Biochemist: What are the target and the starting design?

Structural biologist: The target is a four helix bundle protein from the Bacteroidota/Chlorobiota group, possibly just one domain of it, and the binder is an antibody Fv. Every structure and effect on binding here comes from computation, not experiment.

Biochemist: Here is the target: MSLQNTFVQRTKLFVINVIKLYKELPNTTEAQIIGRQWVRCSSSVGANYRAACRARSQKEFSAKLSIVAEEADESIFWMEILIGVEIMSMEKLNYVFKEARKF

And the starting Fv, numbered sequentially along each chain: VH: EVQLLESGGGVVQPGGSLRLSCAASGFTISNHDMNWVRQAPGRGLEWVSAIDFVTDITYYADSVKGRFTISRDNSKNTLYLQMNSLRAEDTAVYYCAKDLQGVNPTNPEENEEYWGQGTLVTVSS VL: DIVMTQSPLSLPVTPGEPASISCRSSQSLSEYELFTDLDWYLQKPGQSPQLLIYLVSIRASGVPDRFSGSGSGTDFTLKISRVEAEDVGVYYCMQDLEAPLTFGQGTRLEIK

Structure prediction before any mutation:
């Protein structure tokens, strides 16, 4: 069992939990705009990590992991925005933030 | 009600082995990060080991690496610490702790930290 | 390893008066502006440790609002606005930014 395969399940769980939290957002224009961006980049973490595990060269693998890191950092940015505009609390976002930081 | 009940402590000679158990109730152990923390008599807290609930990756303090093994049995809802090659400096009360890092992906109400009452391990000749 | 250093190590206090405990980390715990992984614990005499505050300033369930935390980077503070008799014990800070998780040495709070 490789560490890469273990992290495929971890990134999948991360995406699922972001989507669950997204469903709790209020139905206001700003929350929906922010939330859609958050879900897009968070889903990209999972999809690109899975693609990295199927990479056929070291160059392709590194490129996919760089995308994972960029999208994870963007997910953190949107979480900070959700807190800053008081749409979601730091307490609620703690788990998904800690996971995004590991990617 | 969440409870953690440690057992398996006792007196052992240097070089000996013990297996600690932590029986969990009120929550499912496989859904939470679990930790062992120890406290030598009259001393502060020292983190010993952890197991990640998603990946089963295990972590150890340098002082116990290669000698201690954390594991769990999900069918018994129990966490274990196998301690081998025990030394005098391993003498401590050993606590198990749930969600020491405050992580619960499924239910925020279950994201509360709990500690057991501890079990004493004494390593002396 | 991240070293956590507490001050003072012994803190005698008169009931009803404030108390303040300092914790310093050997490196910044603030990788991002928010979500600083610094927790505070209380171990009352004869008891297991209990979480008081996490993420620098968020009180754990059931913790009275006379407890508050603050700080960033490497410098953190736990404050008790009015010390009560049941607050006696040893207070620890802990970082959970990276393994190994590390605790401060502890601050023993006692009633004068």
């Amino acid at each position: 069992m490789s560490l890469q395969n273990t992290f495929v399940q971890r990134t999948k769980l991360f995406v699922i939990n972001v989507i669950k939290l997204y469903k709790e957002l209020p139905n206001t224009t700003e929350a929906q705009i922010i939330g859609r961006q958050w879900v897009r980049c968070s889903s990209s973490v999972g999809a690109n990590y899975r693609a990295a595990c199927r990479a056929r060269s070291q160059k392709e693998f590194s490129a996919k992991l760089s995308i994972v890191a960029e999208e994870a950092d963007e997910s953190i940015f949107w979480m900070e925005i959700l807190i800053g505009v008081e749409i979601m609390s730091m307490e609620k976002l703690n788990y998904v933030f800690k996971e995004a930081r590991k990617f | 009600e969440v409870q953690l009940l440690e057992s398996g402590g006792g007196v052992v000679q240097p070089g000996g082995s013990l297996r600690l158990s932590c029986a969990a109730s009120g929550f499912t152990i496989s859904n939470h990060d679990m930790n062992w923390v120890r406290q030598a008599p009259g001393r502060g807290l020292e983190w010993v080991s952890a197991i990640d609930f998603v990946t089963d990756i295990t972590y150890y303090a340098d002082s116990v690496k290669g000698r201690f093994t954390i594991s769990r049995d999900n069918s018994k809802n129990t966490l274990y610490l196998q301690m081998n090659s025990l030394r005098a400096e391993d003498t401590a009360v050993y606590y198990c702790a749930k969600d020491l890092q405050g992580v619960n992906p499924t239910n925020p109400e279950e994201n509360e930290e709990y500690w057991g009452q501890g079990t004493l391990v004494t390593v002396s000749s | 390893d991240i070293v956590m250093t507490q001050s003072p190590l012994s803190l005698p206090v008169t009931p009803g008066e404030p108390a303040s405990i300092s914790c310093r980390s050997s490196q910044s715990l603030s990788e991002y502006e928010l979500f600083t992984d610094l927790d505070w614990y209380l171990q009352k005499p004869g008891q297991s440790p209990q979480l008081l505050i996490y993420l620098v300033s968020i009180r754990a369930s059931g913790v009275p609002d006379r407890f508050s935390g603050s700080g960033s980077g490497t410098d953190f503070t736990l404050k008790i606005s009015r010390v009560e008799a049941e607050d006696v014990g040893v207070y620890y800070c802990m970082q959970d930014l990276e393994a190994p998780l590390t605790f401060g040495q502890g601050t023993r709070l006692e009633i004068k």

How does it sit?

Structural biologist: It lies across the helices. In CDR-H2, VH D52 forms a salt bridge with target R10, while CDR-H3 meets target Y95 and K98. In CDR-L1, VL Y32, L34 and F35 cover a largely hydrophobic patch including target I76, I83, M90 and F97, and VL D37 pairs with target R101.

Biochemist: Does the mutant with VH Q101->N, V103->M and N104->D show enhanced affinity?

Structural biologist: Yes, enhanced in the prediction, so it becomes the incumbent. VH N101 trades a backbone hydrogen bond with target K98 for a hydrogen bond to N94 and contact with Y95. VH M103 leaves target Y95 and makes a backbone hydrogen bond to N17, while VH D104 brings a complementary charge near target K20. VH F53 and P105 gain contacts too. The wider grip may explain it, but no single swap can take the credit.

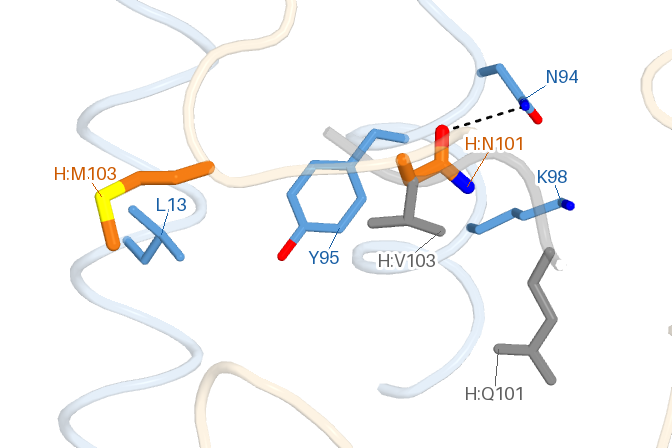
VH Q101->N and V103->M near target L13, N94, Y95 and K98, with the old binder laid onto the new pose, old side chains gray, new ones orange and target residues blue. Here and below, any dashes link polar atoms that lie close in one sampled model; only those that persist from model to model count as bonds in the text.

Biochemist: Is the mutant with VH D52->E and VL E31->D a weaker or stronger partner?

Structural biologist: Apparently neither, as modelled, so the incumbent stays. The longer VH E52 keeps the salt bridge to target R10 and also reaches K102. VL D31 loses a marginal contact with target R101. Both swaps conserve charge, which may be why little changes.

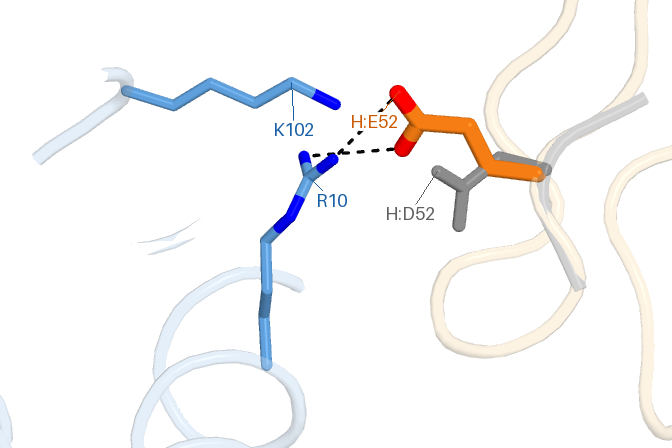
VH D52->E beside target R10 and K102.

Biochemist: Should I expect VH T106->V with VL D37->T to boost binding?

Structural biologist: No, expect a decline. VH V106 touches target K20, L21 and E24 just as threonine does. But neutral VL T37 gives up salt bridges to target K98 and R101, which I suspect is the main cost. VH M103 also loses its hydrogen bond to target N17.

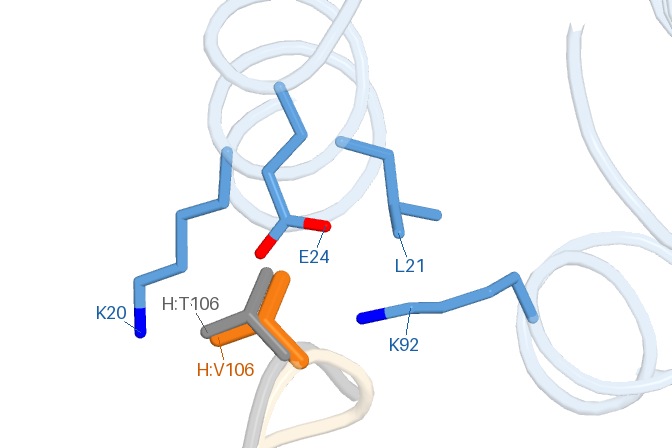
VH T106->V with target K20, L21, E24 and K92.

Biochemist: True or false: with VL Y32->M and L34->N, the Fv no longer binds as well as the incumbent.

Structural biologist: True, it is predicted to bind less well. Methionine at VL 32 still reaches target I76 and F97, but loses the tyrosine's hydrogen bond to D73 and its contact with R101. VL L34 rests against target E80, I83 and M90, whereas asparagine only grazes the last two. A small polar group probably covers this greasy surface poorly.

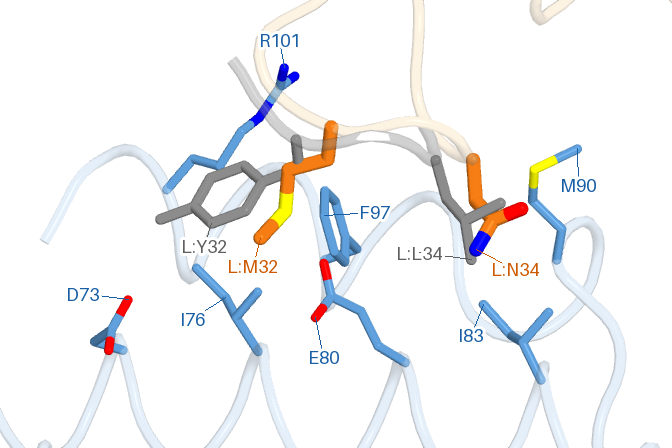
VL Y32->M and L34->N among target D73, I76, E80, I83, M90, F97 and R101.

Biochemist: Do VH V54->F, T55->Y and N101->L enhance affinity?

Structural biologist: No, the computed affinity is diminished. The rings reach further, VH F54 to target Q9 and VH Y55 to target F7 and R10. However, VH L101 cannot keep the hydrogen bond to target N94, VH F53 leaves target L13, and VH T106 leaves target K20 and E24. Those losses may outweigh the gains.

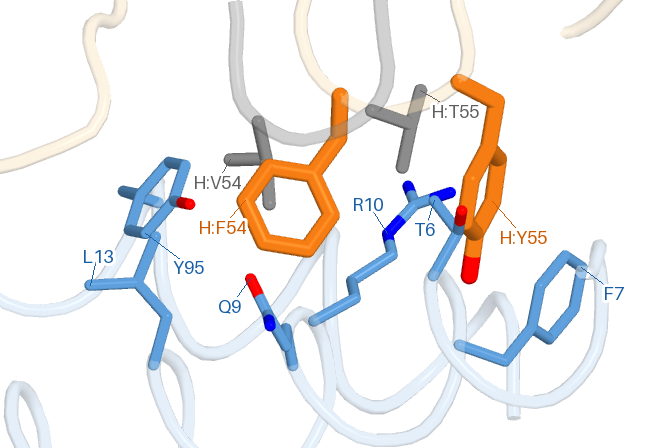
VH V54->F and T55->Y with target T6, F7, Q9, R10, L13 and Y95.

Biochemist: Do VH V54->I and VL F35->L make a weaker or stronger partner?

Structural biologist: Stronger, the prediction suggests, and this is the new incumbent. VH I54 keeps valine's contacts with target R10 and L13. VL 35 gives up target I83, L93, N94 and a backbone hydrogen bond to R101, and now lies against M90, F97, K98 and R101. Leucine may fit better beside those long basic side chains, though the contacts don't clearly explain the gain, especially as VL D37 loses its bridge to target K98.

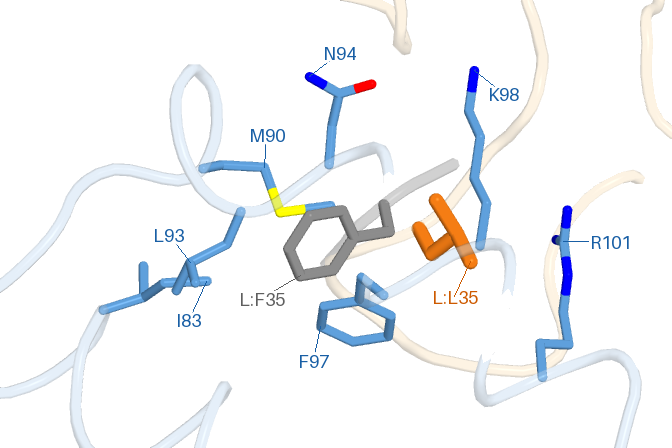
VL F35->L among target I83, M90, L93, N94, F97, K98 and R101.

Biochemist: Should I expect a boost from VH I54->M, VH G102->H and VL L35->F?

Structural biologist: No, a decline is expected. VH M54 keeps the same partners, and VH H102, like glycine, only brushes target Y95. VL F35 returns to target I83 and L93 at the expense of K98 and R101, and VH F53 loses target L13. New salt bridges, from VH D52 to target K102 and VL D96 to target K98, apparently don't compensate.

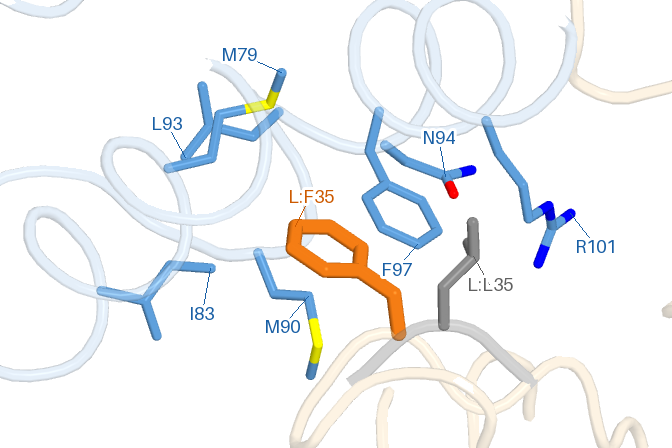
VL L35->F with target M79, I83, M90, L93, N94, F97 and R101.

Biochemist: True or false: with VH D52->Y and M103->L, binding falls below the incumbent's.

Structural biologist: True, predicted binding is far poorer. The complex is too uncertain to read new contacts from. In the incumbent, VH D52 pairs with target R10 and the VH M103 backbone bonds to target N17. Tyrosine cannot form that salt bridge, which makes it a plausible culprit.

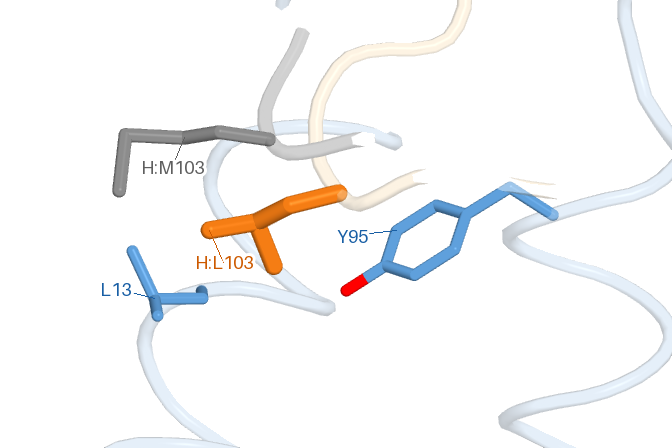
VH M103->L near target L13 and Y95.

Biochemist: Is affinity enhanced with VH P105->G and VL L97->M?

Structural biologist: No, it is predicted to be greatly diminished, with no dependable placement on the target. VH P105 sits against target N17 and L21, while VL L97 hardly reaches target R101. Glycine removes the side chain and frees the backbone, so it may cost both packing and loop shape.

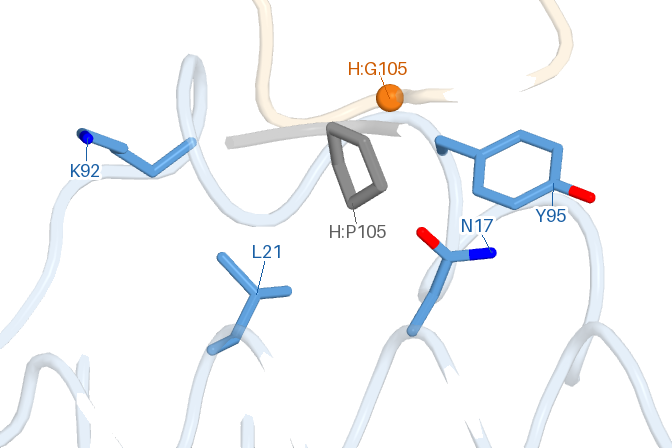
VH P105->G with target N17, L21, K92 and Y95.

Biochemist: Is the mutant with VH D52->Y and G102->Q weaker or stronger?

Structural biologist: Much weaker, it appears from the modelling, and again the binding mode is unresolved. VH G102 makes only slight contact with target Y95, though glutamine could strain the loop. Both mutants carrying VH Y52 fare very badly, which points toward the lost pairing with target R10 without isolating it.

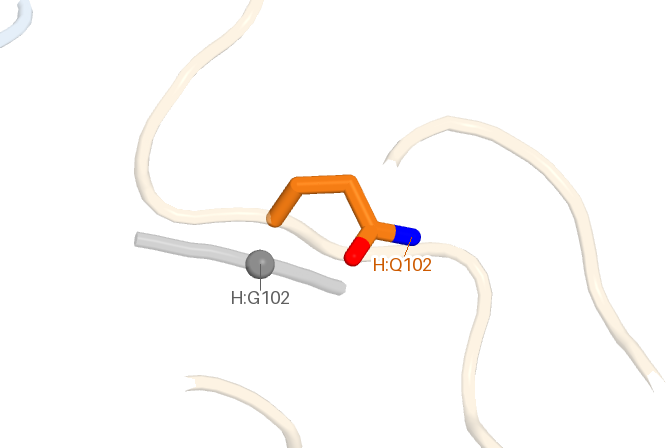
VH G102->Q, with the mutant laid onto the earlier design's pose and no target residue close enough to draw.

Biochemist: Should I expect VH P105->V with VL L34->Y to boost binding?

Structural biologist: Yes, a large boost is predicted, and this becomes the incumbent. VH V105 keeps target N17 and L21, adds Y95, and makes a backbone hydrogen bond to N17. Valine offers a backbone NH that proline lacks and a hydrophobic side chain that glycine lacks, which may be why it suits this spot. VH D104 also closes in on target K20. VL Y34 keeps target E80 and I83 but loses F97, and VL Y32 loses its hydrogen bond to target D73. The visible gains are in CDR-H3, though either swap could contribute.

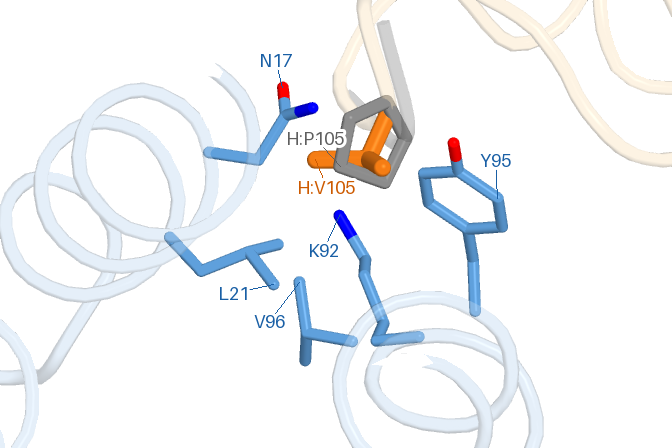
VH P105->V among target N17, L21, K92, Y95 and V96.

Biochemist: True or false: with VH T106->L and VL L35->F, the Fv binds less well than the incumbent.

Structural biologist: True, by the prediction. VH L106 adds target E24 to threonine's contact with K20, but neighbouring VH D104 loses its packing against that lysine. VL F35 again exchanges target K98 and R101 for I83 and L93, plus N94. Touching more residues need not mean fitting better.

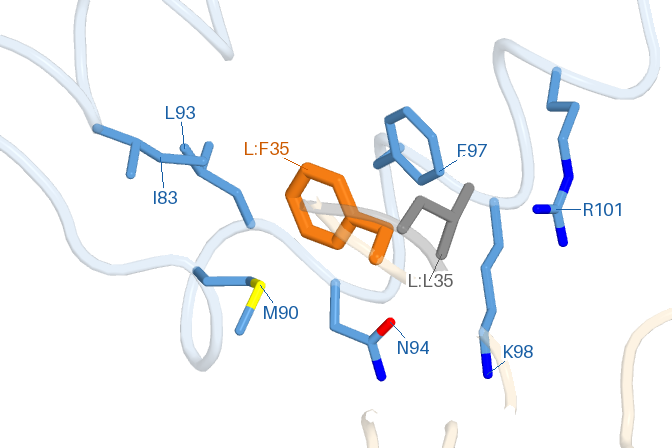
VL L35->F beside target I83, M90, L93, N94, F97, K98 and R101.

Biochemist: Do VH T106->L and VL L35->F enhance affinity when joined by VL E98->Q?

Structural biologist: No, modelled affinity is still diminished. VL 98 has no lasting contact with the target as either glutamate or glutamine. The other swaps behave as before, and VH D104 again slips from target K20.

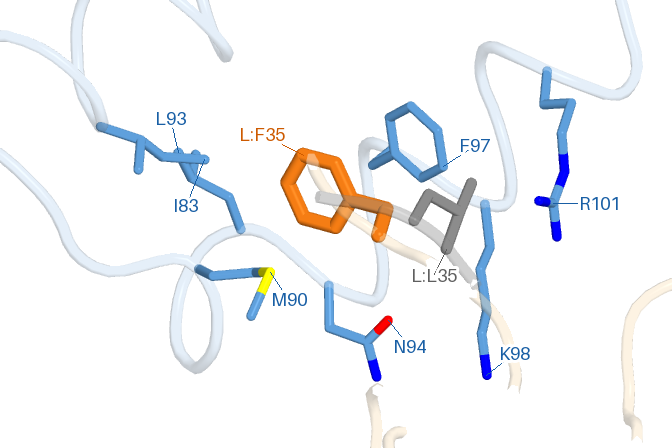
VL L35->F, in the mutant carrying VL E98->Q, with target I83, M90, L93, N94, F97, K98 and R101.

Biochemist: Weaker or stronger with VH T55->D, VH T106->L and VL L35->F?

Structural biologist: Weaker, the computation suggests. VH D55 keeps target T6 and adds a salt bridge to R10. But the other swaps repeat their contacts, VH D104 loses its packing on target K20, VH V105 its hydrogen bond to target N17, and VL Y32 its contact with target R101. Any benefit from the added charge may be masked.

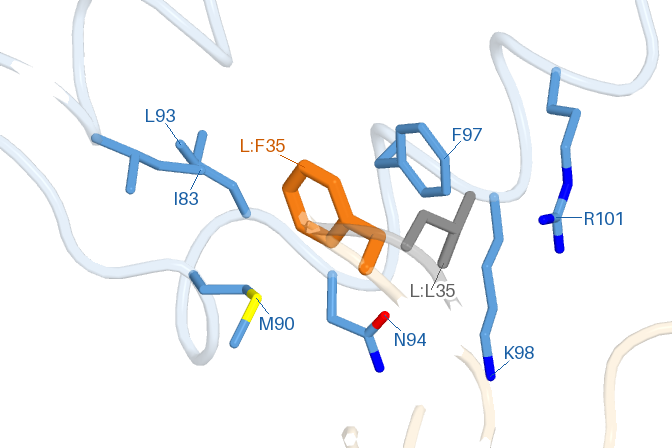
VL L35->F, in the mutant carrying VH T55->D, with target I83, M90, L93, N94, F97, K98 and R101.

Biochemist: Should I expect a boost from VH T106->L with VL I58->V?

Structural biologist: No, expect a decline. VH L106 again touches target K20 and E24. The shorter VL V58 keeps target E91 but no longer reaches M90, and VH I54 loses target Q9. Every mutant with VH L106 falls short, perhaps because leucine suits that charged edge poorly, but it never appears alone.

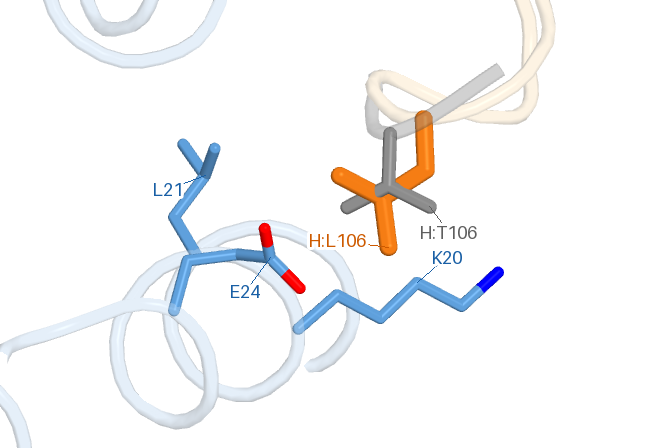
VH T106->L beside target K20, L21 and E24.

Biochemist: Which design comes out best overall?

Structural biologist: The one carrying VH V54->I, Q101->N, V103->M, N104->D and P105->V with VL L34->Y and F35->L. Its predicted binding is far better than the starting design's, and its interface is modelled with confidence.

Its sequence is: VH: EVQLLESGGGVVQPGGSLRLSCAASGFTISNHDMNWVRQAPGRGLEWVSAIDFITDITYYADSVKGRFTISRDNSKNTLYLQMNSLRAEDTAVYYCAKDLNGMDVTNPEENEEYWGQGTLVTVSS VL: DIVMTQSPLSLPVTPGEPASISCRSSQSLSEYEYLTDLDWYLQKPGQSPQLLIYLVSIRASGVPDRFSGSGSGTDFTLKISRVEAEDVGVYYCMQDLEAPLTFGQGTRLEIK

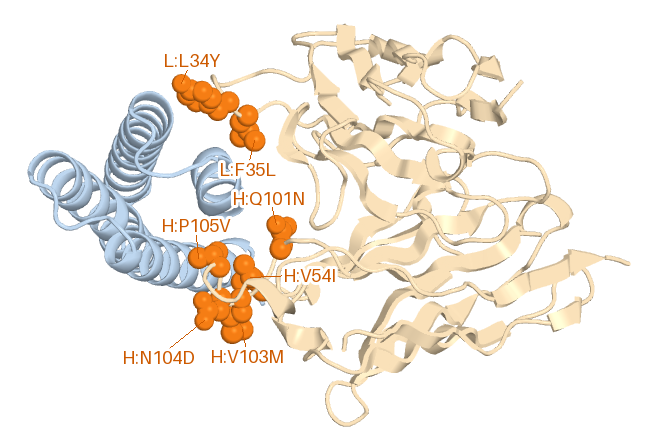
The whole final complex, with the target pale blue, the binder pale orange and side chains that differ from the start as orange spheres.

Biochemist: So what does this target want from a binder?

Structural biologist: The predictions favor acidic partners for its basic residues: VH D52 for target R10, where glutamate also seems tolerated, VH D104 for target K20, and VL D37 for target R101. In CDR-H3 they favor VH N101 against target Y95, backbone hydrogen bonds from VH M103 and V105 to target N17, and that compact valine between target L21 and Y95. VH F53 and I54 cover target L13. Across target I76, I83, M90 and F97, they favor tyrosines at VL 32 and 34, leucine at VL 35 and isoleucine at VL 58.

They disfavor mutants that remove the charge at VH 52 or VL 37, put glycine at VH 105 or leucine at VH 106, put asparagine at VL 34, or restore phenylalanine at VL 35. Since the swaps always come in groups, each preference remains an inference.